The starting design is a 118-residue nanobody that sets all three of its CDR loops against 3-hydroxyacyl-[acyl-carrier-protein] dehydratase from Chitinophaga.

Target sequence: MLENSFYTITQEERGDNSIAVTVRLDAGHSIFAGHFPGQPVVPGVCMMQIVKELLDKGTAQNTLLRHGSNIKFLNFIDPVKQPEVNITVQYVAQPDASWKVSANIRFGEIIFFKFQGNFISQTT

Starting nanobody: EVQLQASGGGLVQPGGSLRLSCAASGIIFSLYEMSWYRQAPGKQREVVATIFTPDLIDYQDSVEGRFTISRDMAKNTVYLQMNSLKPEDTAVYFCNADFGTLPELDYWGQGTQVTVSS

This is the structural model for those sequences.
Amino acid sequence: MLENSFYTITQEERGDNSIAVTVRLDAGHSIFAGHFPGQPVVPGVCMMQIVKELLDKGTAQNTLLRHGSNIKFLNFIDPVKQPEVNITVQYVAQPDASWKVSANIRFGEIIFFKFQGNFISQTT
Amino acid sequence: EVQLQASGGGLVQPGGSLRLSCAASGIIFSLYEMSWYRQAPGKQREVVATIFTPDLIDYQDSVEGRFTISRDMAKNTVYLQMNSLKPEDTAVYFCNADFGTLPELDYWGQGTQVTVSS
């Protein structure tokens, strides 16, 4: 769980099939100590995990990745220089009870990350 | 210096099992997406399974339900448990560690041969 540790949500907007947030990254987080001293860089797995956490928030479910069909890391994020980013997750229920998901991380015209994939809900 | 050392390949009969291991050094293991790829003779290398985080695991359709990717954080090792092996699984298997956002931080181990034949 990265929420309220690696990032905090400062603004949130929900649609019928979407969640859009502004997040503030914690540039002092221990993740950055190893990557890299003097030049922190957000790892790709952290971007993936944030998308999953927002998907779970938007759907009110615990989801698991079934398939990542398009995963693009377009620009790296230095959390000191770019402490806030906008994240959008769109999710559409499918006939087989899965979720078709599209997400991106951006700030203004800069796109850092794009994701398309399929998730399944974990029922207890 | 980054090293990925893959092992555990071998010859097995159809329906058999193997467990591949890939020990990583020189990276912070939890911050990399870890993948197994395979390459059969005359074919392009293809992704078999990727673990991004414990909640985000992706399998190629042909191996889903038969193969399980996992990792041991204490040993900096990623595993591929291969069950119900078929002749079409015959390939050289490679492990990969990819930071994602920095394309130069993309590391490959040497391959380990898996052969499935009766």
């Amino acid at each position: 769980m990265l929420e309220n540790s690696f990032y905090t949500i400062t603004q949130e907007e929900r649609g019928d099939n979407s969640i859009a947030v502004t997040v503030r990254l914690d540039a002092g987080h221990s993740i950055f100590a190893g990557h890299f001293p003097g030049q922190p860089v957000v790892p790709g797995v952290c971007m993936m995990q944030i998308v999953k956490e927002l998907l779970d928030k938007g759907t009110a479910q615990n989801t698991l990745l079934r398939h990542g069909s398009n995963i693009k890391f377009l620009n790296f994020i230095d959390p000191v220089k770019q402490p806030e980013v906008n994240i959008t997750v769109q999710y559409v229920a499918q006939p087989d009870a899965s979720w078709k998901v599209s997400a991106n991380i951006r700030f203004g015209e800069i796109i850092f990350f794009k994701f398309q994939g399929n998730f399944i809900s974990q029922t207890t | 210096e980054v090293q990925l050392q893959a092992s555990g390949g071998g010859l097995v009969q159809p329906g058999g099992s193997l467990r591949l291991s890939c020990a990583a050094s020189g990276i912070i293991f939890s911050l990399y997406e870890m993948s197994w790829y395979r390459q059969a003779p005359g074919k392009q290398r293809e992704v078999v399974a990727t673990i991004f985080t414990p909640d985000l695991i992706d399998y190629q359709d042909s191996v889903e339900g038969r193969f399980t990717i996992s990792r041991d954080m204490a040993k900096n090792t990623v595993y591929l448990q291969m069950n119900s092996l078929k002749p079409e699984d015959t390939a050289v298997y490679f492990c990969n560690a990819d930071f994602g956002t920095l394309p130069e931080l993309d590391y490959w181990g040497q391959g380990t041969q898996v052969t499935v034949s009766s």

All structures and outcomes here are predictions from a structural model, plausible but untested by experiment. Residues are numbered sequentially along each chain, with no antibody numbering scheme.

In CDR1, the binder's I28, L31 and Y32 gather around target H35. In CDR2, F52 and L56 cover a hydrophobic patch where a target helix meets the strands, with T53, D55 and D58 facing polar residues nearby. In CDR3, F99, T101, L102 and L105 lie mostly against the target loops that carry H35, F36, V41 and F76.

The first mutant, F52M in CDR2, comes out behind the starting design in the prediction. The binder's phenylalanine rests on target M48, L65 and I71, and with methionine the nanobody cannot be placed reliably. Both side chains are hydrophobic, so the patch probably also favors the breadth and rigidity of a ring. F52 stays.

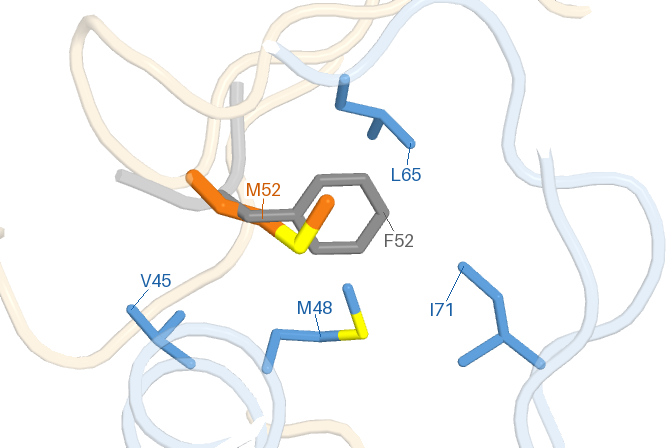
F52M is shown with the old side chain in gray, the new one in orange, and target V45, M48, L65 and I71 in blue. Here and below, any dashes link polar atoms that lie close in one sampled model; the text goes by what most predictions agree on, which may be fewer bonds.

With F99Y in CDR3, computed binding goes up. Tyrosine preserves the phenylalanine's packing against target H35, V41 and P43 and its main-chain hydrogen bond with G44, while adding a hydrogen bond to the backbone of V41. Elsewhere, binder D55 gains a salt bridge with target K52, and binder T101 loses contact with target F76. The likely benefit is a hydroxyl that satisfies loop backbone at no cost to the ring's fit. This mutant becomes the running best.

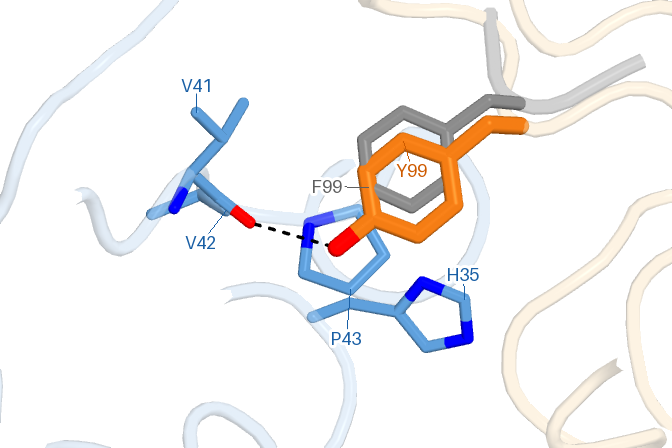
F99Y is shown beside target H35, V41, V42 and P43.

T53R in CDR2 is predicted to be severely damaging. Threonine lies against Q49 of the target helix and hydrogen-bonds to it, whereas the arginine mutant has no dependable binding mode. A long, charged side chain may be hard to accommodate so close to the helix.

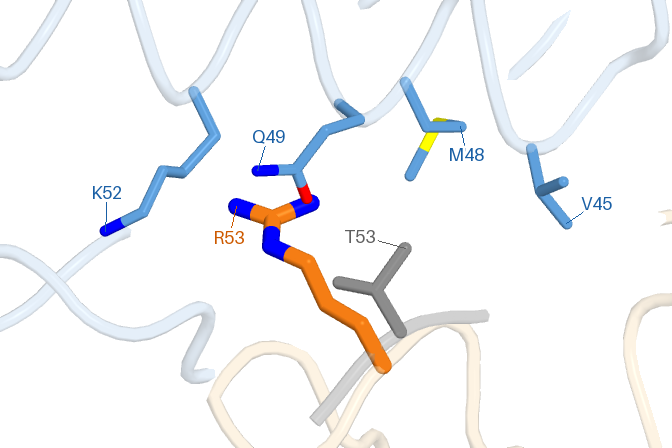
T53R is laid onto the earlier design's pose, near target V45, M48, Q49 and K52.

At the same position, T53V falls far behind the running best in the prediction. Valine has nearly the shape of threonine but no hydroxyl to offer target Q49, and the modelled complex becomes uncertain. Together with the arginine result, this suggests a need for both small size and hydrogen bonding. T53 is retained.

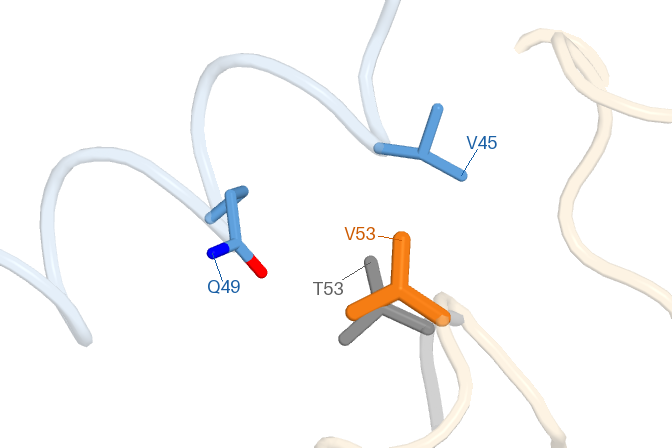
T53V appears next to target V45 and Q49.

Computed binding drops sharply with Y32R in CDR1. The tyrosine both packs against target H35 and hydrogen-bonds to it, and its replacement leaves no trustworthy pose. Arginine can donate hydrogen bonds, but presumably cannot reproduce the fit of an aromatic ring against the histidine.

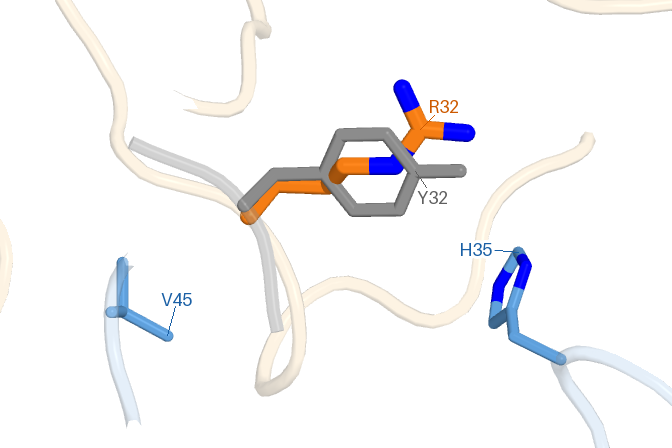
Y32R is superimposed on the earlier design's pose, with target H35 and V45.

Y32N is also far inferior to the running best by the score. Asparagine is neutral and polar, but probably too short to engage target H35 as tyrosine does, and the nanobody's placement is again unresolved. Polarity without the ring appears insufficient, so Y32 remains.

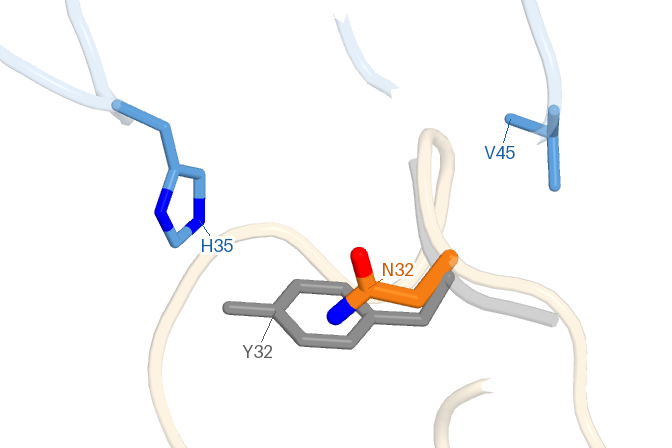
Y32N is laid onto the earlier design's pose beside target H35 and V45.

The CDR2 substitution D55N sends computed binding steeply down. In the running best, the aspartate touches target K52 and L64, forms a salt bridge with K52, and shares a main-chain hydrogen bond with target L65. Asparagine keeps only the L64 contact, although binder T101 regains target F76. Because the two side chains are similar in size, the lost charge is the likely cause, and the salt bridge may help hold the CDR2 backbone against the strand. D55 is kept.

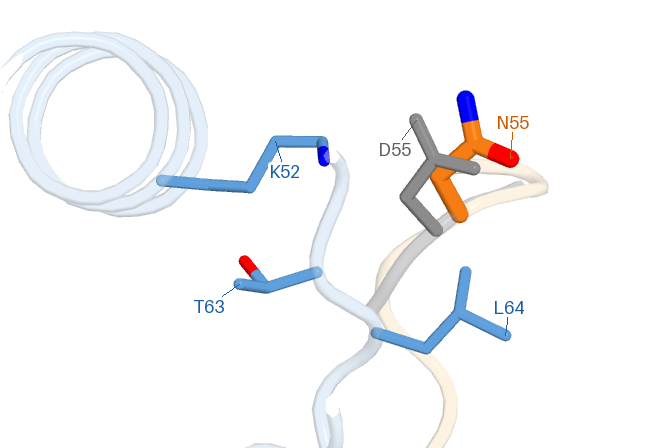
D55N is shown with target K52, T63 and L64.

Next along CDR2, L56I is predicted to be highly damaging. Leucine nestles between M48 and K52 of the target helix and L65 and F119 of the strands, while the isoleucine mutant yields no convincing complex. Size and hydrophobicity hardly change, which points to shape: branching next to the backbone may spoil the fit.

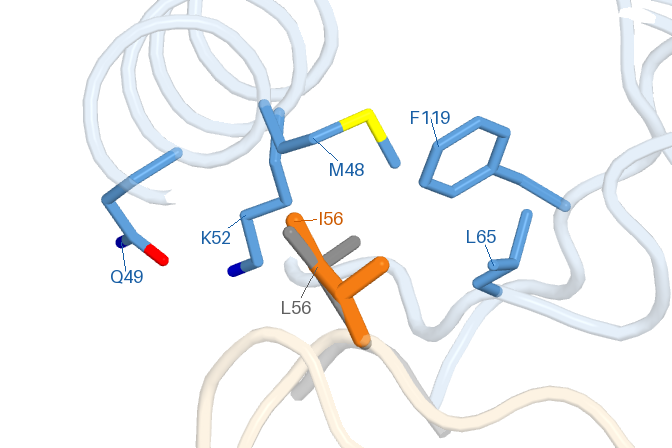
L56I sits among target M48, Q49, K52, L65 and F119.

L56D comes out far behind the running best in the prediction. The leucine's packing against target M48, L65 and F119 gives way to an uncertain pose. Although target K52 is close enough to suggest a charge pair, burying a carboxylate among nonpolar side chains probably costs more than such a pair could return.

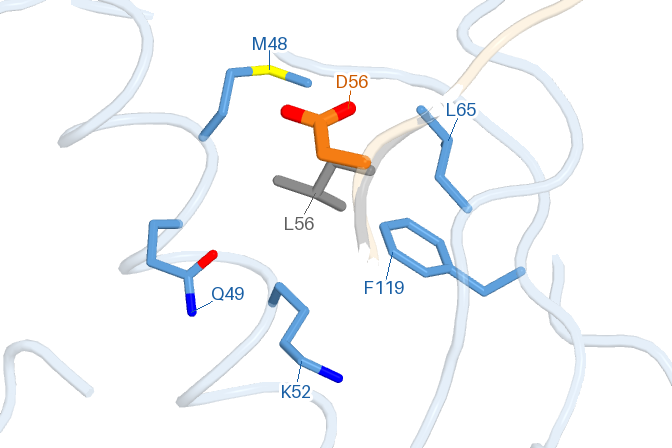
L56D is overlaid on the earlier design's pose, amid target M48, Q49, K52, L65 and F119.

In CDR3, Y99R greatly lowers computed binding. It removes the ring that lies against target H35, V41 and P43, along with the hydroxyl that reaches the V41 backbone, and no reliable arrangement takes their place. A flexible, charged side chain seems poorly matched to this largely nonpolar loop surface. Y99 stays.

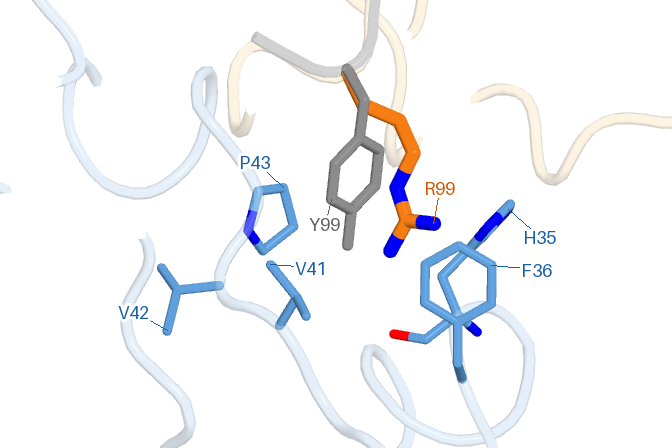
Y99R is placed on the earlier design's pose, with target H35, F36, V41, V42 and P43.

By the score, the CDR2 mutant L56F is greatly inferior to the running best. Phenylalanine is hydrophobic enough for the site that leucine fills beside target M48, L65 and F119, yet the model cannot settle on a complex. The space between helix and strands may be too tight for a rigid ring.

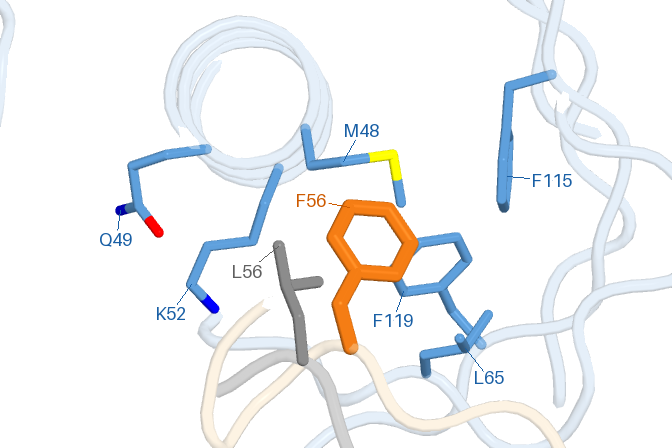
L56F is shown among target M48, Q49, K52, L65, F115 and F119.

L56G also brings a large fall in computed binding. Glycine has no side chain to replace leucine's contacts with the target helix and strands, and the pose is left in doubt. An unfilled site and a looser CDR2 could both contribute. The running best keeps L56, whose size, shape and nonpolar character all seem to matter.

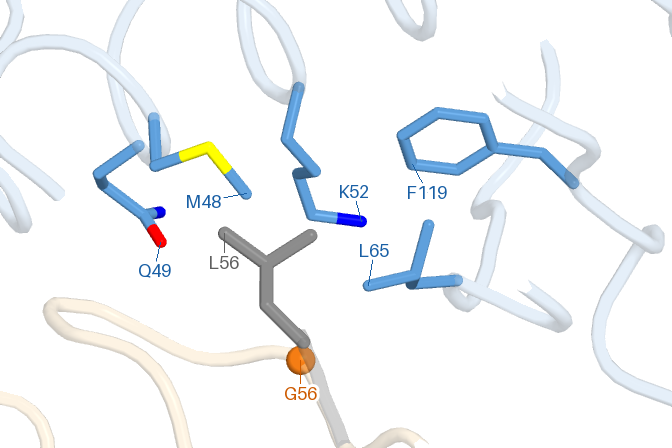
L56G is laid onto the earlier design's pose, near target M48, Q49, K52, L65 and F119.

The prediction puts Y99D, in CDR3, far behind the running best. Aspartate is probably too short and polar to cover target H35, V41 and P43 as tyrosine does, and no credible docking emerges. With either charge faring badly here, the site appears to prefer a neutral aromatic residue, and Y99 is retained.

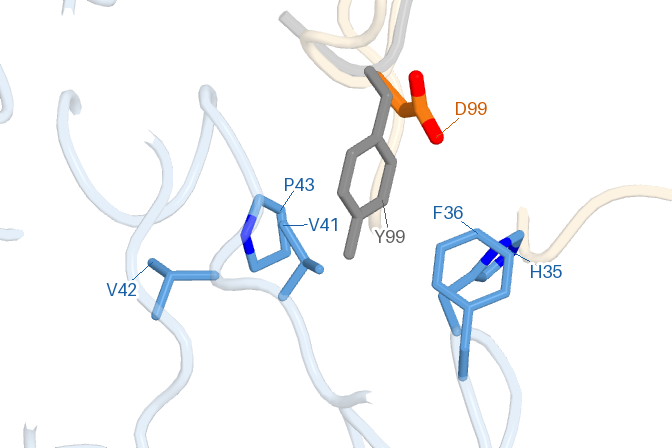
Y99D is superimposed on the earlier design's pose, beside target H35, F36, V41, V42 and P43.

Further along CDR3, L102F is predicted to be very damaging. Leucine touches target F36 and V41, while the phenylalanine mutant has no well-defined position on the target. The larger ring may crowd these loops or distort CDR3, though there are no dependable new contacts to show which. L102 remains.

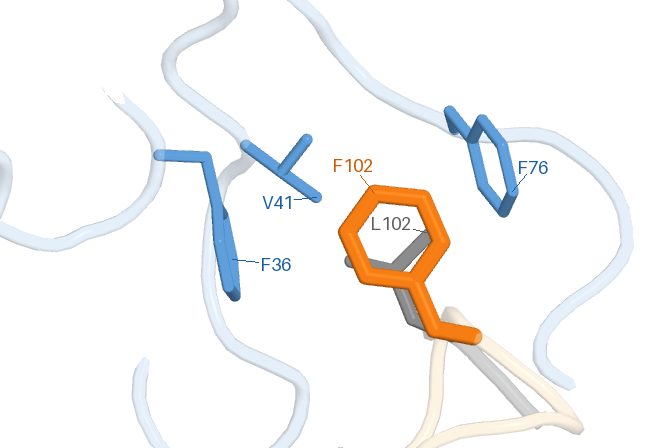
L102F appears with target F36, V41 and F76.

L105S, also in CDR3, is predicted to be advantageous. Leucine leans on target F36, whereas serine makes no consistent contact with the target. Binder Y99 now reaches F36 and binder T101 recovers target F76, while binder I28 loses target G34. The serine's own contacts do not explain the gain, but a smaller, polar residue may let the rest of CDR3 settle more closely. L105S joins F99Y in the running best.

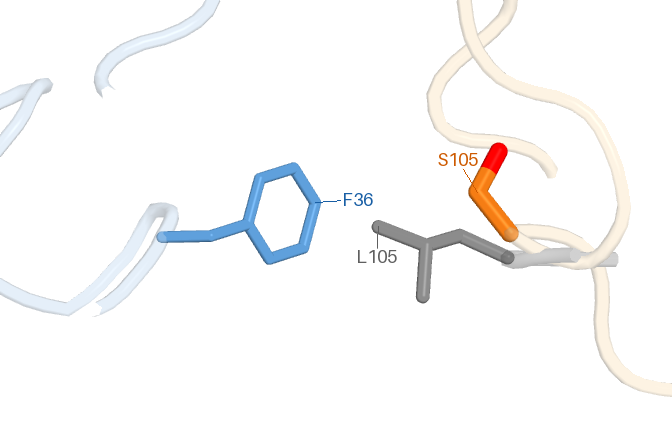
L105S is shown beside target F36.

The CDR3 mutant T101S comes out ahead of that new running best in the prediction. Threonine hydrogen-bonds to the backbone of target V42 and touches target M47, F73 and F76. Serine keeps the V42 bond and the F73 contact, gives up M47 and F76, and adds a hydrogen bond to the backbone of target G44. Removing the methyl group probably frees the hydroxyl to take a better position at the start of the helix. The substitution is carried forward.

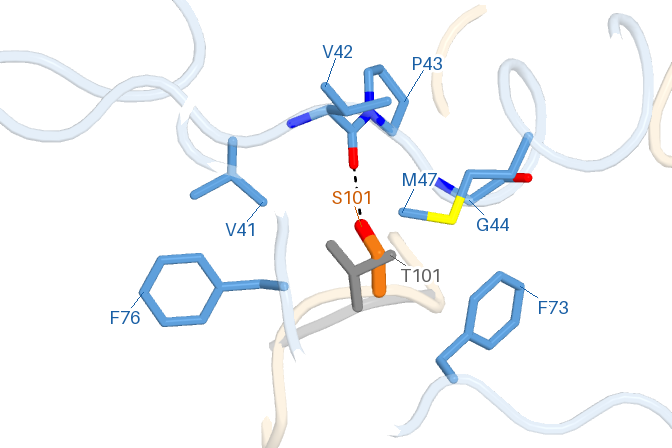
T101S is shown among target V41, V42, P43, G44, M47, F73 and F76.

The best design overall combines F99Y, T101S and L105S, all in CDR3. It is far superior to the starting design by the score, and its interface is predicted with confidence.

Final nanobody: EVQLQASGGGLVQPGGSLRLSCAASGIIFSLYEMSWYRQAPGKQREVVATIFTPDLIDYQDSVEGRFTISRDMAKNTVYLQMNSLKPEDTAVYFCNADYGSLPESDYWGQGTQVTVSS

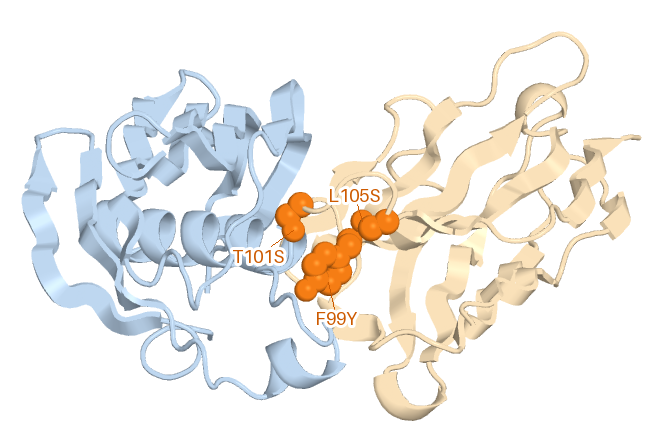
The whole final complex is shown with the target in pale blue, the binder in pale orange, and the side chains changed by F99Y, T101S and L105S as orange spheres.

Against this target, the predictions favor a CDR3 that presents hydroxyls to the target backbone from V41 to G44. That means tyrosine at binder position 99, where the ring also covers target H35, F36, V41 and P43, and serine at binder position 101. Leucine is preferred to phenylalanine at 102, and a small polar residue at 105 does better than leucine even without a steady contact of its own.

In the other loops, the predictions favor the starting chemistry: binder Y32 for ring packing and hydrogen bonding to target H35, binder F52 for an aromatic face on the hydrophobic patch, and binder T53 for a compact hydroxyl beside target Q49. Binder position 55 calls for a negative charge opposite target K52, and position 56 for leucine between the helix and strands. Binder I28, L31 and D58 also make contacts, but their preferences are untested. The changes to avoid are new charges at binder positions 32, 53, 56 and 99, extra bulk at 56 or 102, and loss of the side chain at 56. Even T53V, D55N and L56I, conservative as they look, carry large predicted penalties.